# Reshaping a minibinder against a DUF3833 protein

The surface this binder covers combines tryptophan, isoleucine, valine and several leucines with a few charged side chains. It belongs to a DUF3833 domain-containing protein from Alphaproteobacteria, and the binder is a 77-residue design that meets it with two helices.

Target sequence: MLTRRLFLLAAPLLAAGCATRPDAPGTAGPLTLRDVFLGEVRGRGLFRVDLTGAERRFTARLHGRMQGEQLIVAEDFTYDDGQTGRLTWVFQPLGPGRWSGRREDTVGLAEVVEEGETIRLDYTADFESLEGVTRLAFSDVIYRAPGGLVINEAIVRRWGIPVGRVRFEMTRA

Starting binder: MTIEELEKAIEEWKENYKESQEEIKETMKQIFKVVINGESKEKYKRLLKKLRELLAIQKAIIIQLKKLRFELKKAKQ

The predicted pose of the binder on its target:
């Protein structure tokens, strides 16, 4: 039963040449989901709204641990206005290089696919703001950049339409 | 895409359009309330920005529907 239609999963975009997720040029070696999140990670991020050029910066501390087969990632965010938040990913392995994920704000399950030097992450989340709750779809790529940096970039969609981008740069703490 | 896949995609994009139209209508109601009640300029500006963004998204939805309908017409030839 679909209580609210599988948001954006059932609304394909017939747009030849439009990227589903950002490019990952110049990757610096193989990367698994555990490589990204296991242990202590710090990051700095930027969310840009394509239409207006508005930007919101944030930092995060991430703590990833294994609990049985699951990878549990606690994320503590601090936004540029001083507001804070906490979210926890639970990733469940589904086979070689594949995971499902759930976070407090996700609608349905996130999908993770490890592709050698890149990781794809796709999910829908109900994002809370001063204007209320907005359902947004995220299509992420995660990859290792030179110098030990791990980059997570995303295209953000509303009703199947790209509306913004996220870039989140991570280092081991 | 198959004819069945195109028909399914069109129905899903029509639902996207309907949801955008409902939010546009609600945003317009909120703008009118702000004007009638003499509410803050900051709330008015925020709602106008929201409306402009919603209209741009809806225009993109309409473009997607046109593309899908064209492809369906071609597939049925």
């Amino acid at each position: 039963m679909l209580t609210r239609r599988l948001f954006l999963l059932a609304a394909p975009l017939l747009a030849a040449g439009c990227a589903t997720r950002p490019d990952a040029p110049g990757t610096a070696g193989p990367l698994t989901l555990r490589d990204v999140f296991l242990g202590e990670v710090r990051g700095r991020g930027l969310f840009r709204v394509d239409l207006t050029g508005a930007e919101r910066r944030f930092t995060a501390r991430l703590h990833g641990r294994m609990q049985g087969e699951q990878l549990i990632v606690a994320e503590d965010f601090t936004y540029d206005d001083g507001q804070t938040g906490r979210l926890t990913w639970v990733f469940q392995p589904l086979g070689p290089g594949r995971w499902s994920g759930r976070r407090e704000d996700t609608v349905g399950l996130a999908e993770v696919v490890e592709e050698g030097e890149t990781i794809r992450l796709d999910y829908t989340a109900d994002f809370e703001s001063l204007e209320g709750v907005t359902r947004l779809a995220f299509s992420d790529v995660i990859y290792r950049a030179p110098g030990g940096l791990v980059i997570n970039e995303a295209i953000v969609r509303r009703w199947g339409i790209p509306v913004g981008r996220v870039r989140f740069e991570m280092t081991r703490a | 895409m198959t004819i069945e896949e195109l028909e399914k995609a069109i129905e899903e994009w029509k639902e996207n359009y309907k949801e955008s139209q409902e939010e546009i209508k609600e945003t317009m109601k909120q703008i009118f309330k702000v004007v009638i009640n003499g509410e803050s300029k900051e709330k008015y500006k925020r709602l106008l920005k929201k409306l402009r963004e919603l209209l741009a998204i809806q225009k993109a939805i309409i473009i997607q529907l046109k593309k899908l309908r064209f492809e369906l017409k071609k597939a049925k030839q």

Every structure and outcome here comes from computation, with no experimental test. Each step applies several substitutions to the baseline, the best design so far. Residues belong to the binder unless marked as the target's.

## Step 1: E15R+A60V+K67P

What happens with arginine in helix 1, plus valine and proline in helix 2?

Prediction: The binder is expected to bind much more weakly, with no reliable pose. Neither E15 nor K67 has a steady contact, while A60 rests against target I161. Valine may crowd that spot, and proline, lacking a backbone amide hydrogen, may disrupt the helix.

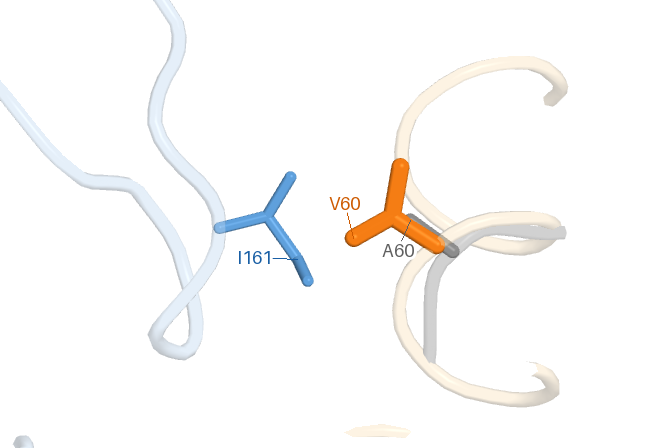
A60V beside target I161, with the old side chain gray, the new one orange and the target blue. Throughout, dashed lines are the polar contacts of just the one model drawn; a bond that most other predictions lack is treated as absent in the text.

## Step 2: E19N+R46E+E53D+I61R

How does the binder respond to redistributed charges?

Prediction: These substitutions are predicted to be severely damaging, leaving its placement uncertain. In the baseline, E19 forms a salt bridge with target R5 and a hydrogen bond with target W159, while I61 lies against target W159 and I161. Asparagine cannot keep the salt bridge, and arginine probably suits that hydrophobic patch poorly.

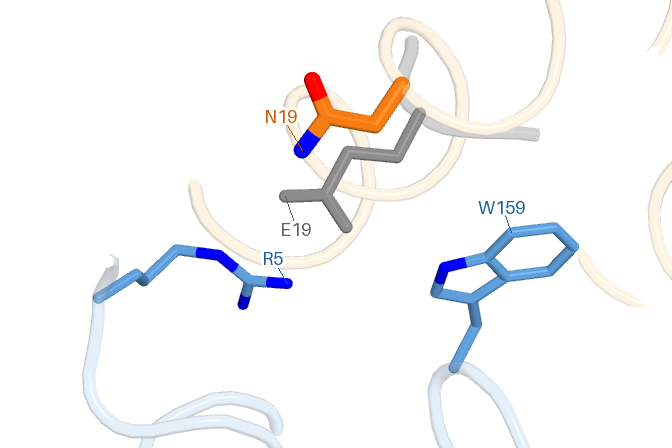
E19N with target R5 and W159.

## Step 3: A9W+E15H+E53K+I57V

What follows from two new rings, a charge reversal and a shorter branched side chain?

Prediction: Much worse binding is expected, and no dependable pose emerges. I57 ordinarily touches target W159, I161 and V163, so valine may leave a gap. Lysine could also disturb the fit of position 53 against target L51 and T52.

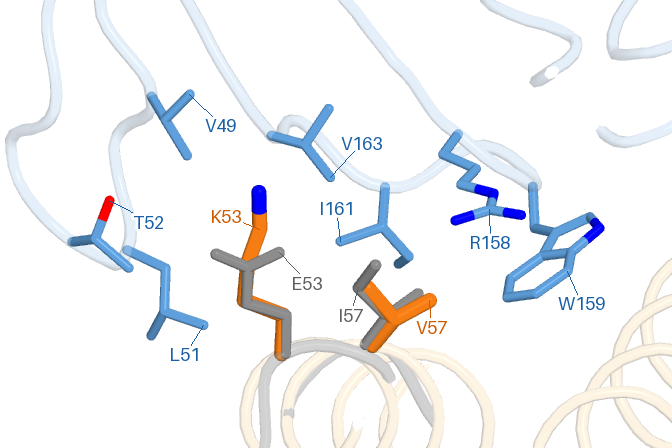
I57V and E53K with target L51, T52, W159, I161 and V163.

## Step 4: E19T+E23D+L68I

Does it matter if two glutamates give way to shorter residues and a leucine to its isomer?

Prediction: The variant is predicted to bind far more weakly, without a clear pose. Baseline E23 pairs with target R158 and, like E19, leans on target W159. Aspartate keeps the charge but may lack the reach. The contact between L68 and target L14 could suffer too.

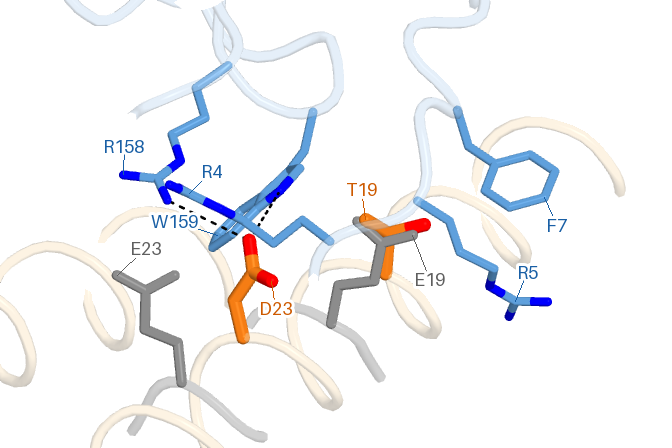
E23D and E19T with target R5, R158 and W159.

## Step 5: A9V+E19Y+S20R+K50E

What comes of larger residues in helix 1 and a charge reversal in helix 2?

Prediction: The set is predicted to be highly damaging, and the binding geometry is unresolved. Small S20 sits against target W159 alongside E19, so arginine and tyrosine may overfill the space around that ring. K50E also puts an acid near target E131, which could repel it.

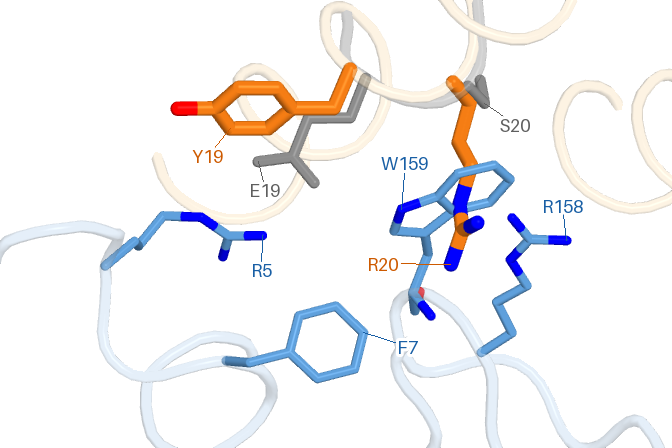
E19Y and S20R with target R5, F7, R158 and W159.

## Step 6: A9S+E12M+K49A+E71D

What if two charges are removed, an alanine becomes serine and an acid is shortened?

Prediction: These substitutions are predicted to be tolerated, with binding about the same, so the baseline stays. The pose shifts, and position 71 loses its contact with target L14. Glancing contacts from E12 to target A11 and from K49 to target T52 and A54 also disappear, suggesting that they contribute little.

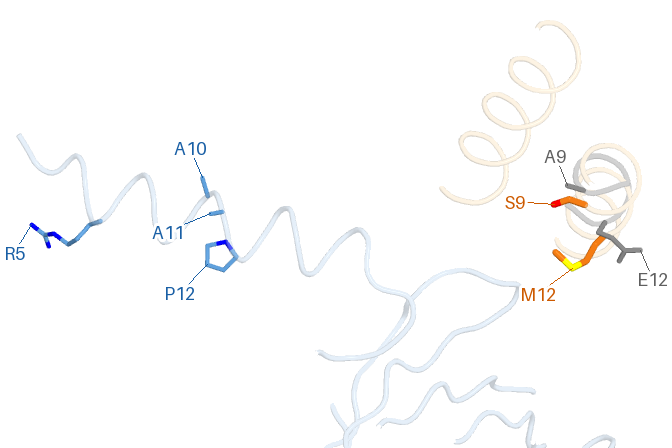
E12M and A9S with target R5, A10, A11 and P12.

## Step 7: A9Q+N16M+E19A+I57T

How does exchanging polar and nonpolar side chains play out?

Prediction: Binding is expected to be far worse, with no trustworthy pose. N16 normally hydrogen-bonds to the backbone of target W159, which a methionine side chain cannot reproduce. Alanine likewise gives up the hydrogen bond of E19, while threonine brings a hydroxyl into the hydrophobic contact at position 57.

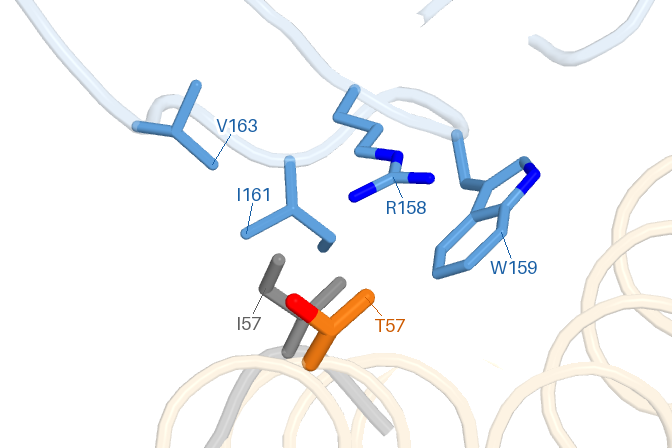
I57T with target R158, W159, I161 and V163.

## Step 8: M1F+E19I+E23D+L54E

What results from rearranging the acids and starting the chain with phenylalanine?

Prediction: This design is predicted to bind much more weakly and cannot be placed reliably. E19, E23 and L54 all touch target W159 in the baseline, so disturbing that ring's surroundings is a plausible cause. M1 only grazes target P12 and L14.

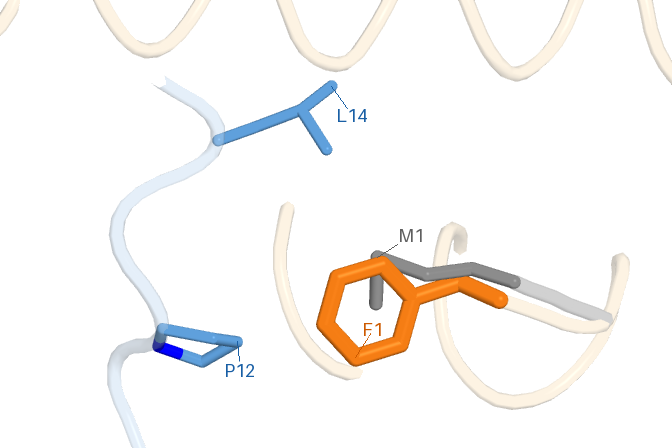
M1F with target P12 and L14.

## Step 9: K43R+A56G+Q64V

How does helix 2 fare with arginine, glycine and valine?

Prediction: The combination is predicted to be advantageous and becomes the baseline. Position 56 loses its contact with target L51, and position 64 trades packing against target L13 for a light touch on target I161. R43 has no steady partner. Elsewhere, W13 gains contact with target L9, but the contacts do not clearly explain the improvement.

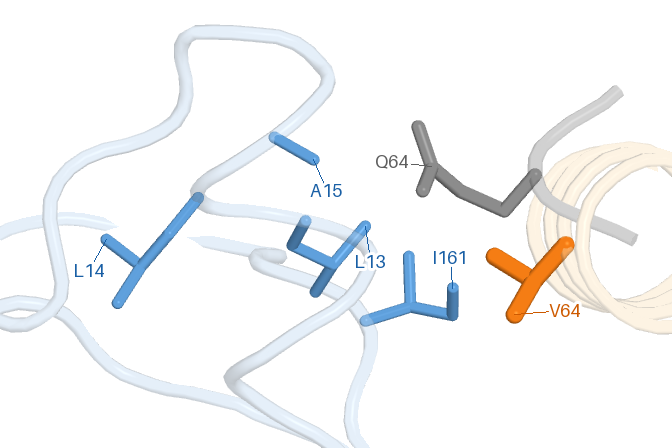
Q64V with target L13, L14, A15 and I161.

## Step 10: E19F+K50L+E53D

What happens when two charged residues turn hydrophobic and an acid shrinks?

Prediction: Far weaker binding is expected, with the pose in doubt. In this baseline, E19 hydrogen-bonds to target W159 and K50 to the backbone of target E131. Phenylalanine and leucine side chains can make neither bond, which may explain the loss.

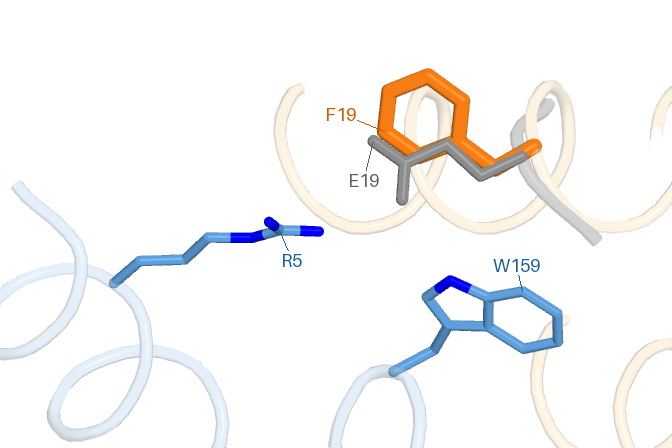
E19F with target R5 and W159.

## Step 11: L54F+I57T+K67M

What do phenylalanine, threonine and methionine do in helix 2?

Prediction: They are predicted to be strongly damaging. In a shifted pose, F54 adds contact with target R158, and M67 reaches target F7 and L14. However, position 57 loses target R158 and V163, E19 lets go of target W159, and W13 leaves target L9. The new contacts apparently cannot make up for these.

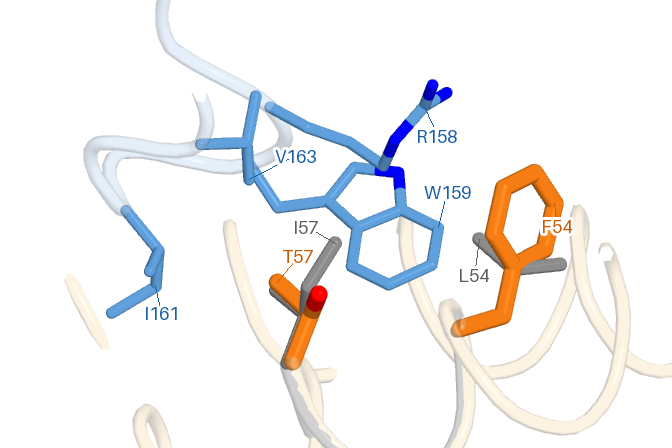
I57T and L54F with target R158, W159, I161 and V163.

## Step 12: W13Y+Q21T+Q30K+I31V

How does helix 1 fare with a different aromatic ring, an added lysine and two smaller residues?

Prediction: The variant is predicted to bind more tightly, and all four substitutions are carried forward. Y13 gives up tryptophan's contacts with target L9 and I161, but stays against target G160 and hydrogen-bonds to its backbone. K30 gains a hydrogen bond to the backbone of target E131, and R43 now rests against that residue. T21 and V31 have no steady contacts. The new hydrogen bonds plausibly help, though neither is tested alone.

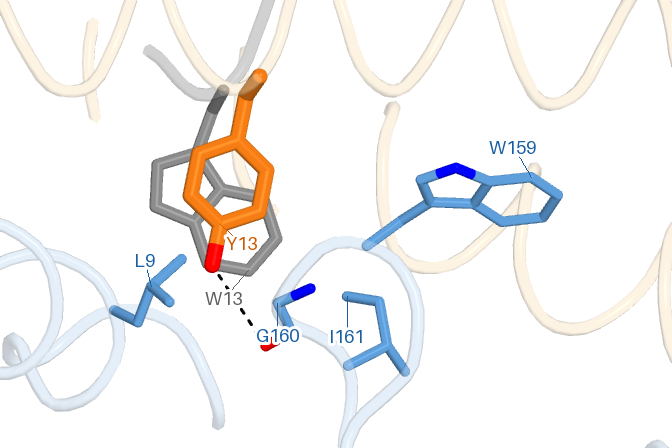
W13Y with target L9, W159, G160 and I161.

## Step 13: K8A+K49I+K67R

Does replacing three lysines make a difference?

Prediction: Expected binding is essentially unchanged, and the baseline is kept. Positions 8 and 49 have no steady contacts before or after, while R67 brushes target A15 as lysine does. R46 loses its packing against target E131 at no evident net cost.

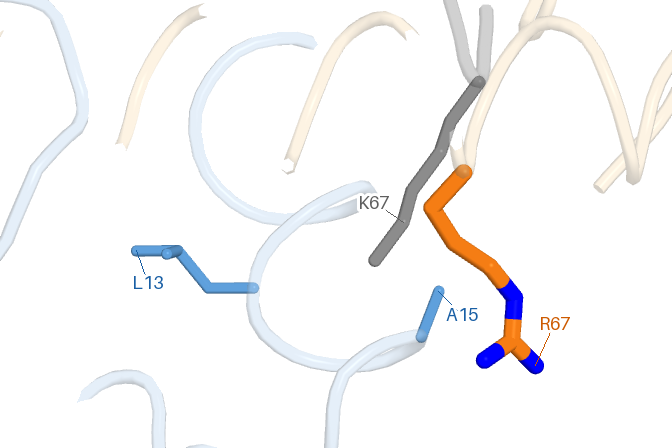
K67R with target L13 and A15.

## Step 14: M1F+E23K+A60I

What is the effect of a charge reversal alongside two larger hydrophobic residues?

Prediction: The design is predicted to bind far worse. K23 still touches target W159, but the salt bridge to target R158 is gone. F1 picks up target L9 and I60 adds target L14, yet the pose shifts, and R43, R46 and L47 lose packing against the target's L130–E131 loop. Charge repulsion or crowding at position 60 could be responsible.

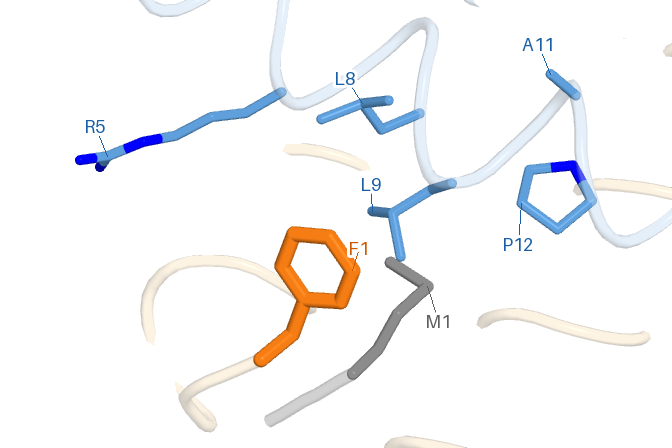
M1F with target R5, L8, L9, A11 and P12.

## Step 15: E19P+E23R+K50R

What follows from a proline and two arginines?

Prediction: These are predicted to be very damaging, leaving no convincing pose. Proline removes the side chain that hydrogen-bonds to target W159 and may bend helix 1. R23 would face target R158 with a like charge, and R50 might alter the hydrogen bond to the backbone of target E131.

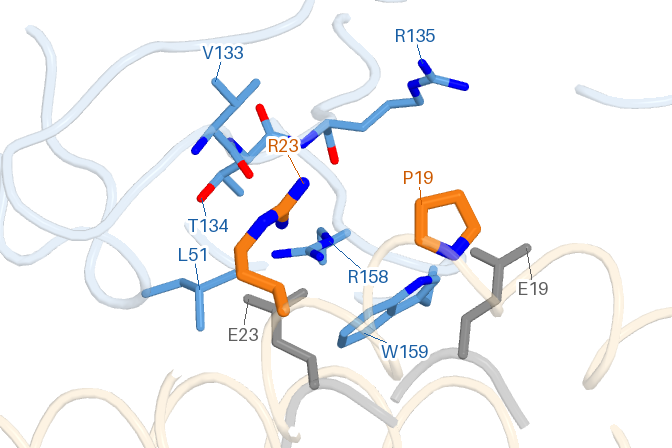
E23R and E19P with target residues including R158 and W159.

## The design with W13Y+Q21T+Q30K+I31V+K43R+A56G+Q64V

The best design combines steps 9 and 12. It has a confidently modelled interface and is predicted to bind far better than the starting binder.

Final binder: MTIEELEKAIEEYKENYKESTEEIKETMKKVFKVVINGESKERYKRLLKKLRELLGIQKAIIIVLKKLRFELKKAKQ

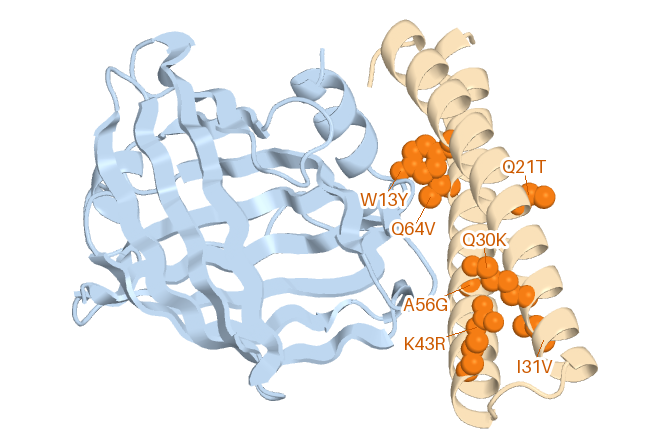
The final complex, with the target pale blue, the binder pale orange and side chains that differ from the start as orange spheres.

## What this target wants from a binder

The predictions favor a close fit around target W159. Helix 1 supplies hydrogen bonds from N16 and E19, a small residue at position 20, and a long acidic side chain at 23 to pair with target R158. Helix 2 supplies aliphatic L54, I57 and I61, plus small A60, which together cover target W159, I161 and V163.

The favored design also reaches the target's backbone, with Y13 bonding to target G160, and K30 and K50 to target E131. R43 and R46 add salt bridges to that same glutamate.

The predictions argue against replacing E19, shortening E23 or reversing its charge, shrinking I57, enlarging A60, putting charge at 54 or 61, and placing proline within a helix. Because the substitutions come in groups, these warnings are inferred patterns, and no single substitution's effect is isolated.